Client: Which surface does this nanobody cover on its target, a GGDEF domain-containing protein from unclassified Elioraea?

Target: MERDPVTGLCTRRTLQRRLERRLDALGAEGVPGALILCDLEMFGAIVERYGTAAGEAALRLAAEAIRSAVRAIDTVARIEGGRFAVLLGRIPADQALAIAARISTAVRSRRLKWQDASVPIAVSVGIASYASGEEAAALLARHSGDTAVPG

Starting binder: DVQLVESGGGLVQAGGSLRVSCAASGRTFIVSEMGWFRQAPGKEREFVAAIILSDGTTYYADSVKGRFTISRDSAKNTVYLQMNSLKPEDTAVYYCAAARIYALDEAYFELVYDYWGQGTQVTVSS

Consultant: Mainly the target strand from Val123 to Ser129, the helix carrying Leu97 and Arg108, and loop residues Arg142 and His143. Numbering is sequential along each chain, with no antibody scheme. All structures and outcomes here are computed rather than measured. Each step modifies the reference, the best design so far.

Client: L111F would impair recognition of the target. True?

Consultant: True, predicted recognition suffers. In CDR3, Leu111 grazes target Ala93 and Leu97, while phenylalanine grazes only Leu97. The rigid ring may fit this helix less well.

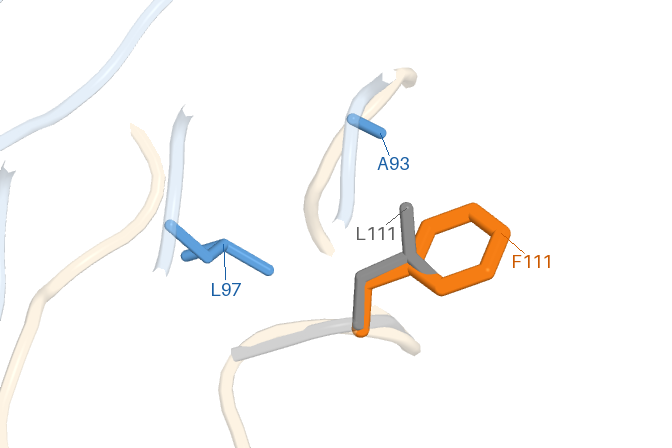
L111F beside target Ala93 and Leu97, with the old side chain gray, the new orange and target residues blue. These views use one predicted model apiece and draw its polar contacts as dashes; the discussion ignores those that don't recur across predictions.

Client: We're deciding what to keep. Should I101V/L104V bind worse than the reference?

Consultant: Yes, it's predicted to. In CDR3, residue 101 loses target Leu97, Ala101, Gly126 and Ile127, while residue 104 loses contacts including Leu37 and His143. Valines probably lack the reach, though neither mutation is isolated.

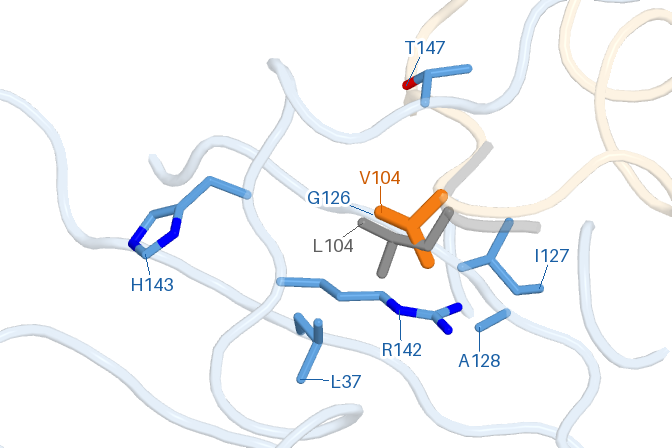
L104V with target Leu37, Ile127, Arg142 and His143.

Client: Is R100S likely to make the binder stickier?

Consultant: No, it's predicted to be far less sticky, with no reliable placement. CDR3's Arg100 only brushes target Ala101 and Val125, so its contacts don't explain the drop.

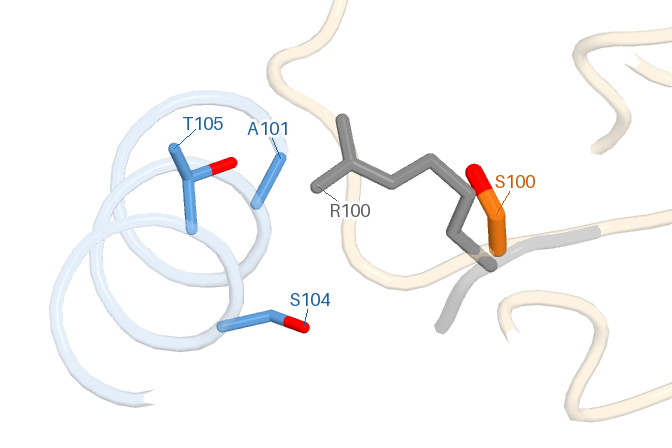
R100S laid onto the reference pose, near target Ala101 and Ser104.

Client: What's the binding verdict on F29D/Y108D?

Consultant: Unfavorable: much weaker predicted binding, and no convincing arrangement. CDR1's Phe29 normally rests against target Arg108, and CDR3's Tyr108 against Ala93 and Ile127 through Ser129. Burying a charge there could be costly, but either mutation may contribute.

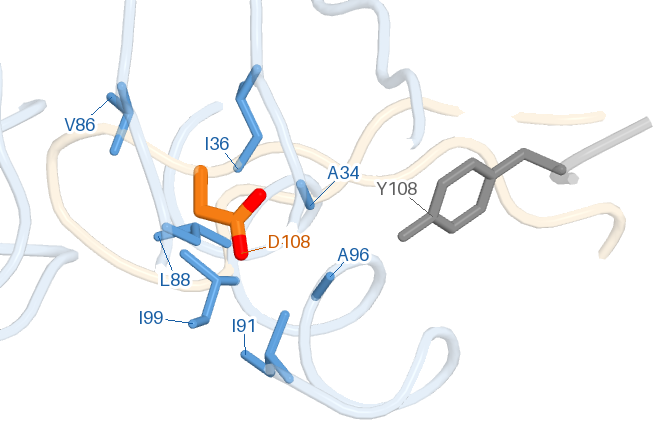
Y108D laid onto the reference pose, near target Ala34, Ile91 and Ala96.

Client: Is Y108L worse at binding than the reference?

Consultant: Yes, worse as modelled. Leucine keeps target Ile127 and Ala128 but loses Ala93 and Ser129. Despite a new salt bridge from binder Asp105 to target Arg142, tyrosine's broader coverage seems preferable.

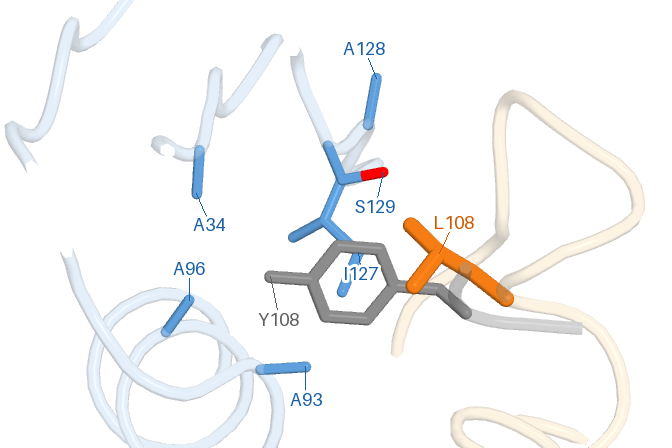
Y108L with target Ala93, Ile127, Ala128 and Ser129.

Client: Characterise the binding outcome of A103L.

Consultant: Predicted binding is severely impaired, leaving the pose uncertain. CDR3's Ala103 just reaches target Ile127, but both its neighbors form backbone hydrogen bonds with that strand. Extra bulk may disrupt the pairing.

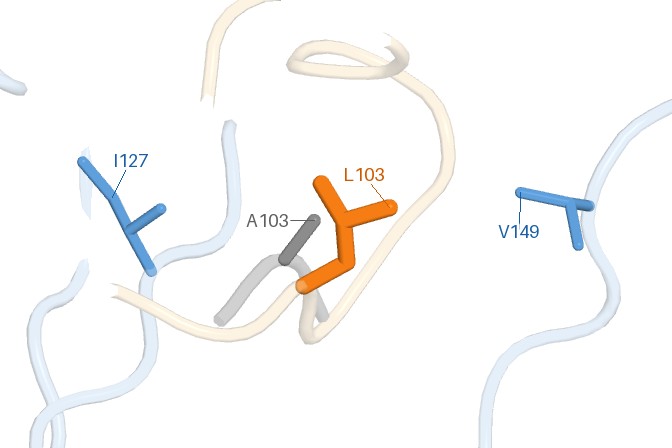
A103L with target Ile127 and Val149.

Client: V112W would impair recognition. True?

Consultant: True, and heavily, in the prediction. CDR3's Val112 sits against target Leu97, whereas tryptophan yields no dependable complex. It is plausibly too large for that space.

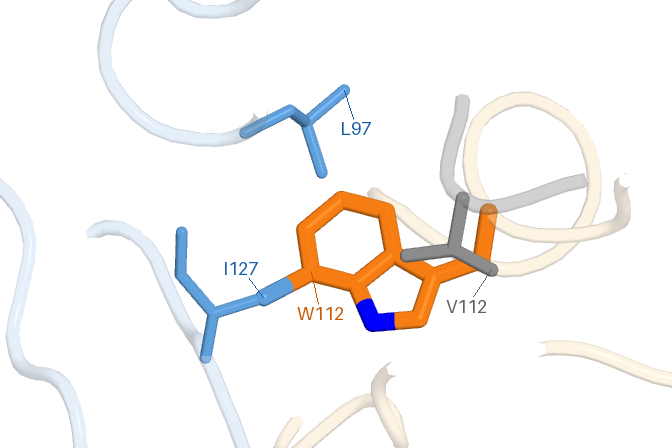
V112W with target Leu97 and Ile127.

Client: Should A103Y bind worse than the reference?

Consultant: Yes, it's expected to be far worse, with no trustworthy placement. Both larger replacements for the binder's Ala103 fare badly, suggesting little room beside target Ile127.

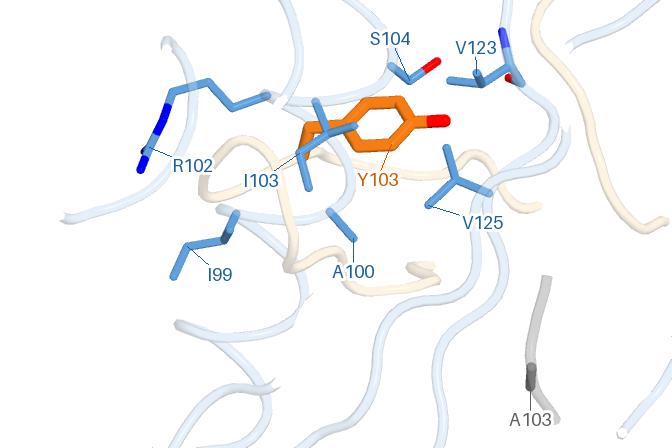
A103Y laid onto the reference pose, near target Ala100, Ile103 and Val125.

Client: Is S32Y/D55F likely to make it stickier?

Consultant: Yes, it's predicted to be stickier and becomes the reference. CDR1's Ser32 has no steady contact, but tyrosine hydrogen-bonds to target Glu41 and Arg108 and lies against Ser124. In CDR2, Phe55 gives up aspartate's hydrogen bond to target His143 while still resting on it. Tyrosine's reach plausibly helps, though the gain belongs to the pair.

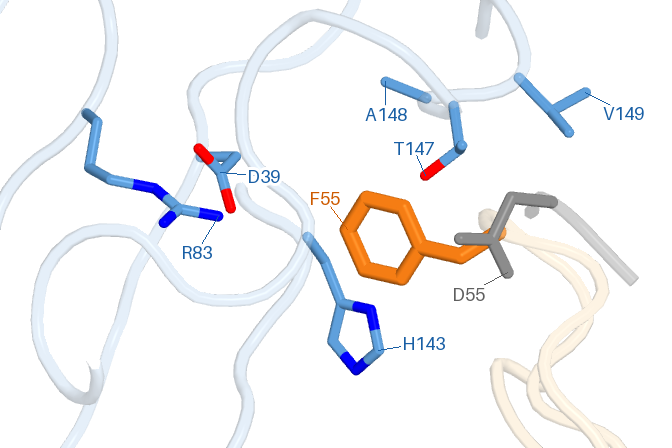
D55F with target Asp39, Arg83 and His143.

Client: What's the verdict on D105T?

Consultant: Unfavorable: far weaker computed binding, without a credible pose. CDR3's Asp105 touches target Ala128 and hydrogen-bonds to Ser129's backbone. Threonine removes a like charge near target Glu134, but perhaps cannot preserve that bond.

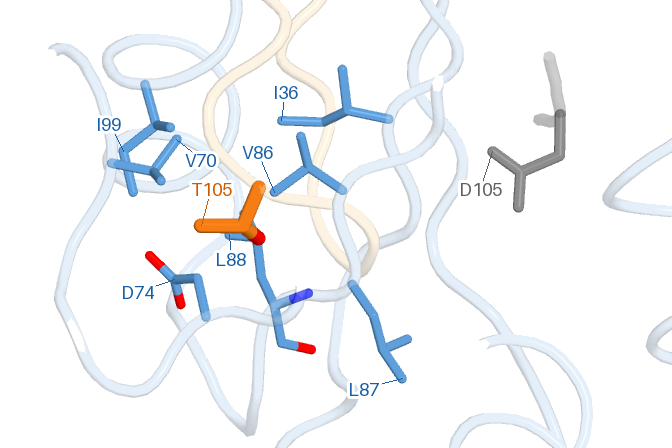
D105T laid onto the reference pose, near target Ile36, Val86 and Leu88.

Client: Is L104G worse at binding than the reference?

Consultant: Yes, far worse in the prediction, and its placement is unclear. The binder's Leu104 nestles among target Leu37, Gly126 through Ala128, and Arg142. Glycine removes that hydrophobic side chain and may loosen the backbone pairing with Ile127.

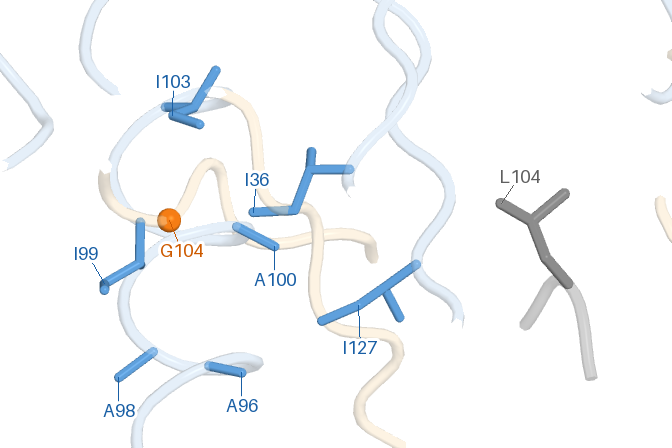
L104G laid onto the reference pose, near target Ala96, Ala100 and Ile127.

Client: Characterise the outcome of R27S/Y32L.

Consultant: Impaired predicted binding. In CDR1, residue 27 has no steady contact either way. Leu32 keeps target Ser124 but cannot hydrogen-bond to Glu41 and Arg108. That seems the likelier cause, although R27S may contribute.

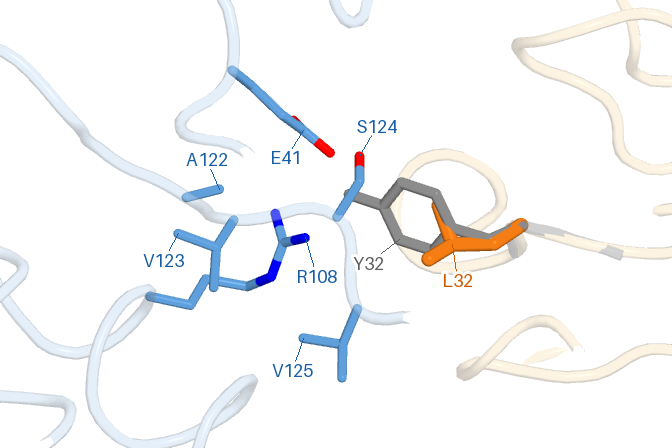
Y32L with target Glu41, Arg108 and Ser124.

Client: Y113M would impair recognition. True?

Consultant: Not true; predicted recognition improves, and Y113M joins the reference. Neither side chain at this CDR3 position steadily contacts the target, but binder Leu111 now settles against target Ala93 and Leu97. The benefit may come indirectly, through loop shape.

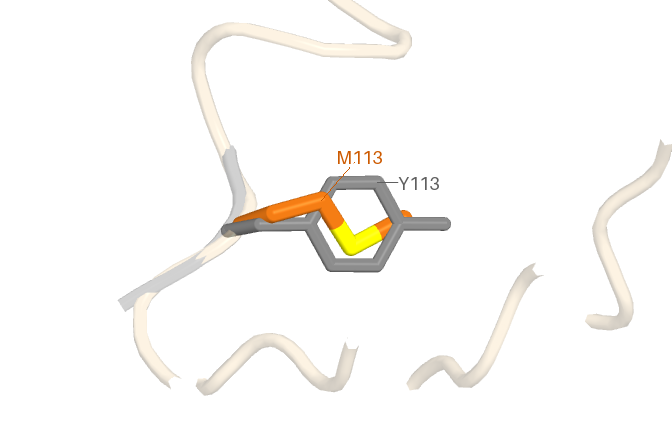
Y113M, with no target residue close enough to draw.

Client: Should I30Q/Y102N bind worse than this reference?

Consultant: Yes, far worse as modelled, and the binder shifts. CDR1's residue 30 loses its light touch on target Arg108. CDR3's Tyr102 covers target Ser124 through Gly126 and His143, pairing its backbone with Val125 and Ile127, whereas asparagine merely skims Ala72 and Ile73. The ring may hold that pairing in place, but its effect isn't isolated.

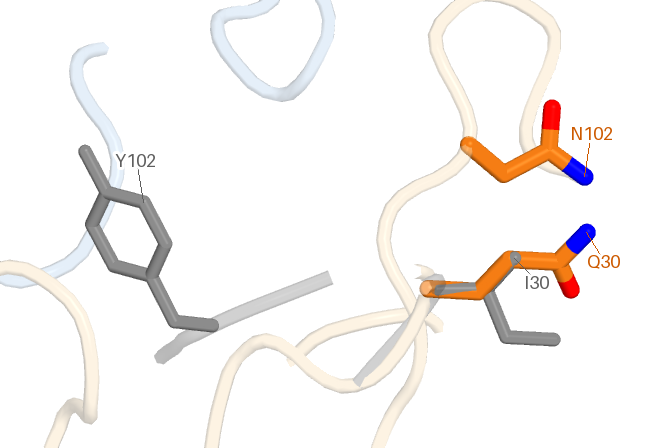
I30Q/Y102N, with the old binder laid onto the new pose and no target residue close enough to draw.

Client: Is I101Q likely to make it stickier?

Consultant: No, it's expected to be less sticky. Glutamine keeps target Ala100, Ala101 and Val125 but loses Leu97, Gly126 and Ile127. A polar amide probably suits this greasy patch between helix and strand poorly.

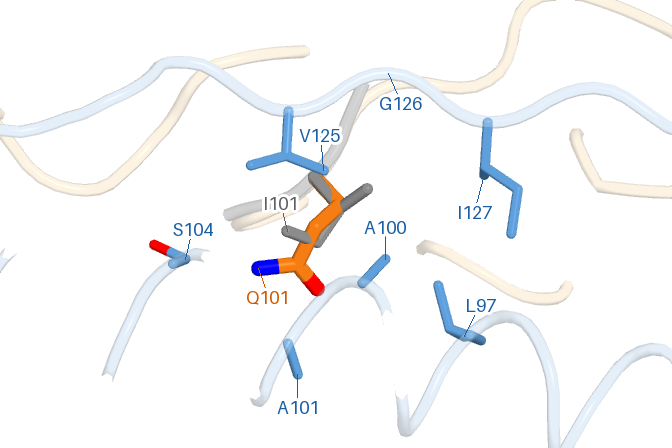
I101Q with target Leu97, Ala100, Val125 and Ile127.

Client: What's the verdict on F29D/F55Y?

Consultant: Indifferent: no real predicted change, so the reference stays. Binder residue 29 trades packing against target Arg108 for a salt bridge and a backbone hydrogen bond. Binder residue 55 trades target His143 for hydrogen bonds to Asp39 and Ser124. These exchanges may balance out.

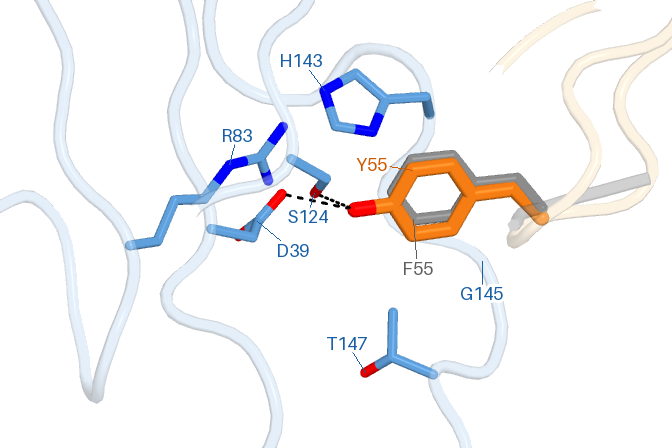
F55Y with target Asp39, Ser124 and His143.

Client: Is R100Y/L104Y worse at binding than the reference?

Consultant: Yes, it's predicted to be worse. Binder Tyr100, like arginine, makes only glancing contacts. Binder Tyr104 gains a hydrogen bond to target Ser144's backbone, but loses Leu37 and the backbone hydrogen bond to Arg142. The ring may fit less well than leucine, though either mutation could be responsible.

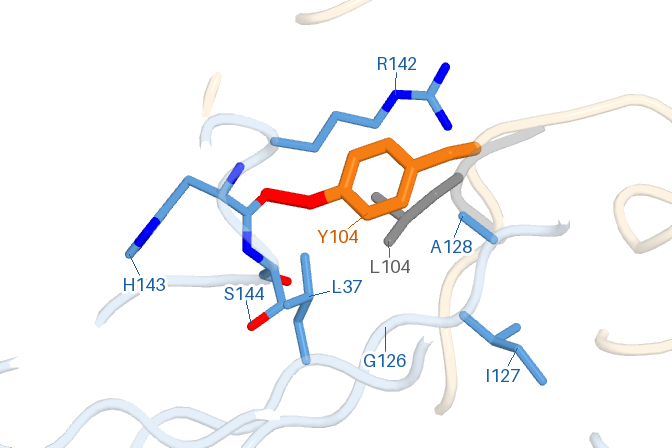
L104Y with target Leu37, Arg142 and Ser144.

Client: Which design comes out best?

Consultant: S32Y/D55F/Y113M, predicted to bind far better than the start, with a confidently modelled interface: DVQLVESGGGLVQAGGSLRVSCAASGRTFIVYEMGWFRQAPGKEREFVAAIILSFGTTYYADSVKGRFTISRDSAKNTVYLQMNSLKPEDTAVYYCAAARIYALDEAYFELVMDYWGQGTQVTVSS

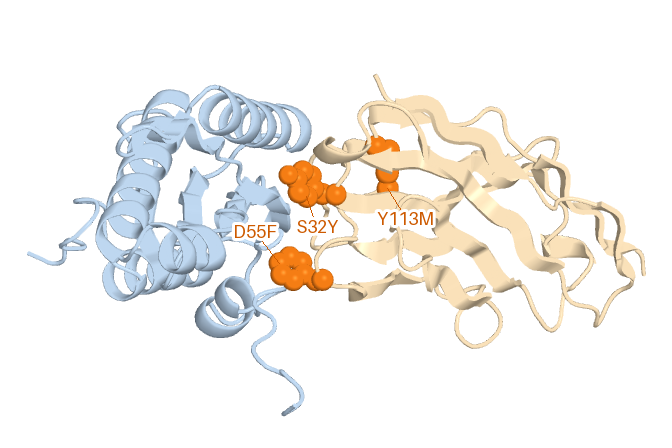
The final complex, with the target pale blue, the binder pale orange and the S32Y/D55F/Y113M side chains as orange spheres.

Client: So what does this target want from a binder?

Consultant: The predictions favor a CDR3 that pairs its backbone with target Val125 and Ile127. On the binder, that goes with full-sized aliphatic side chains at 101 and 104, tyrosines at 102 and 108, a small alanine at 103 and a hydrogen-bonding aspartate at 105. They also favor keeping binder Arg100 and placing methionine at 113, although direct contacts explain neither.

At the edge, binder Tyr32 and Phe55 are favored together, meeting target Glu41, Arg108 and His143, while the more polar F29D/F55Y pair is tolerated. The predictions argue against extra bulk at binder positions 103, 111 and 112, a polar side chain at 101, and trimming the side chains that cover the target strand.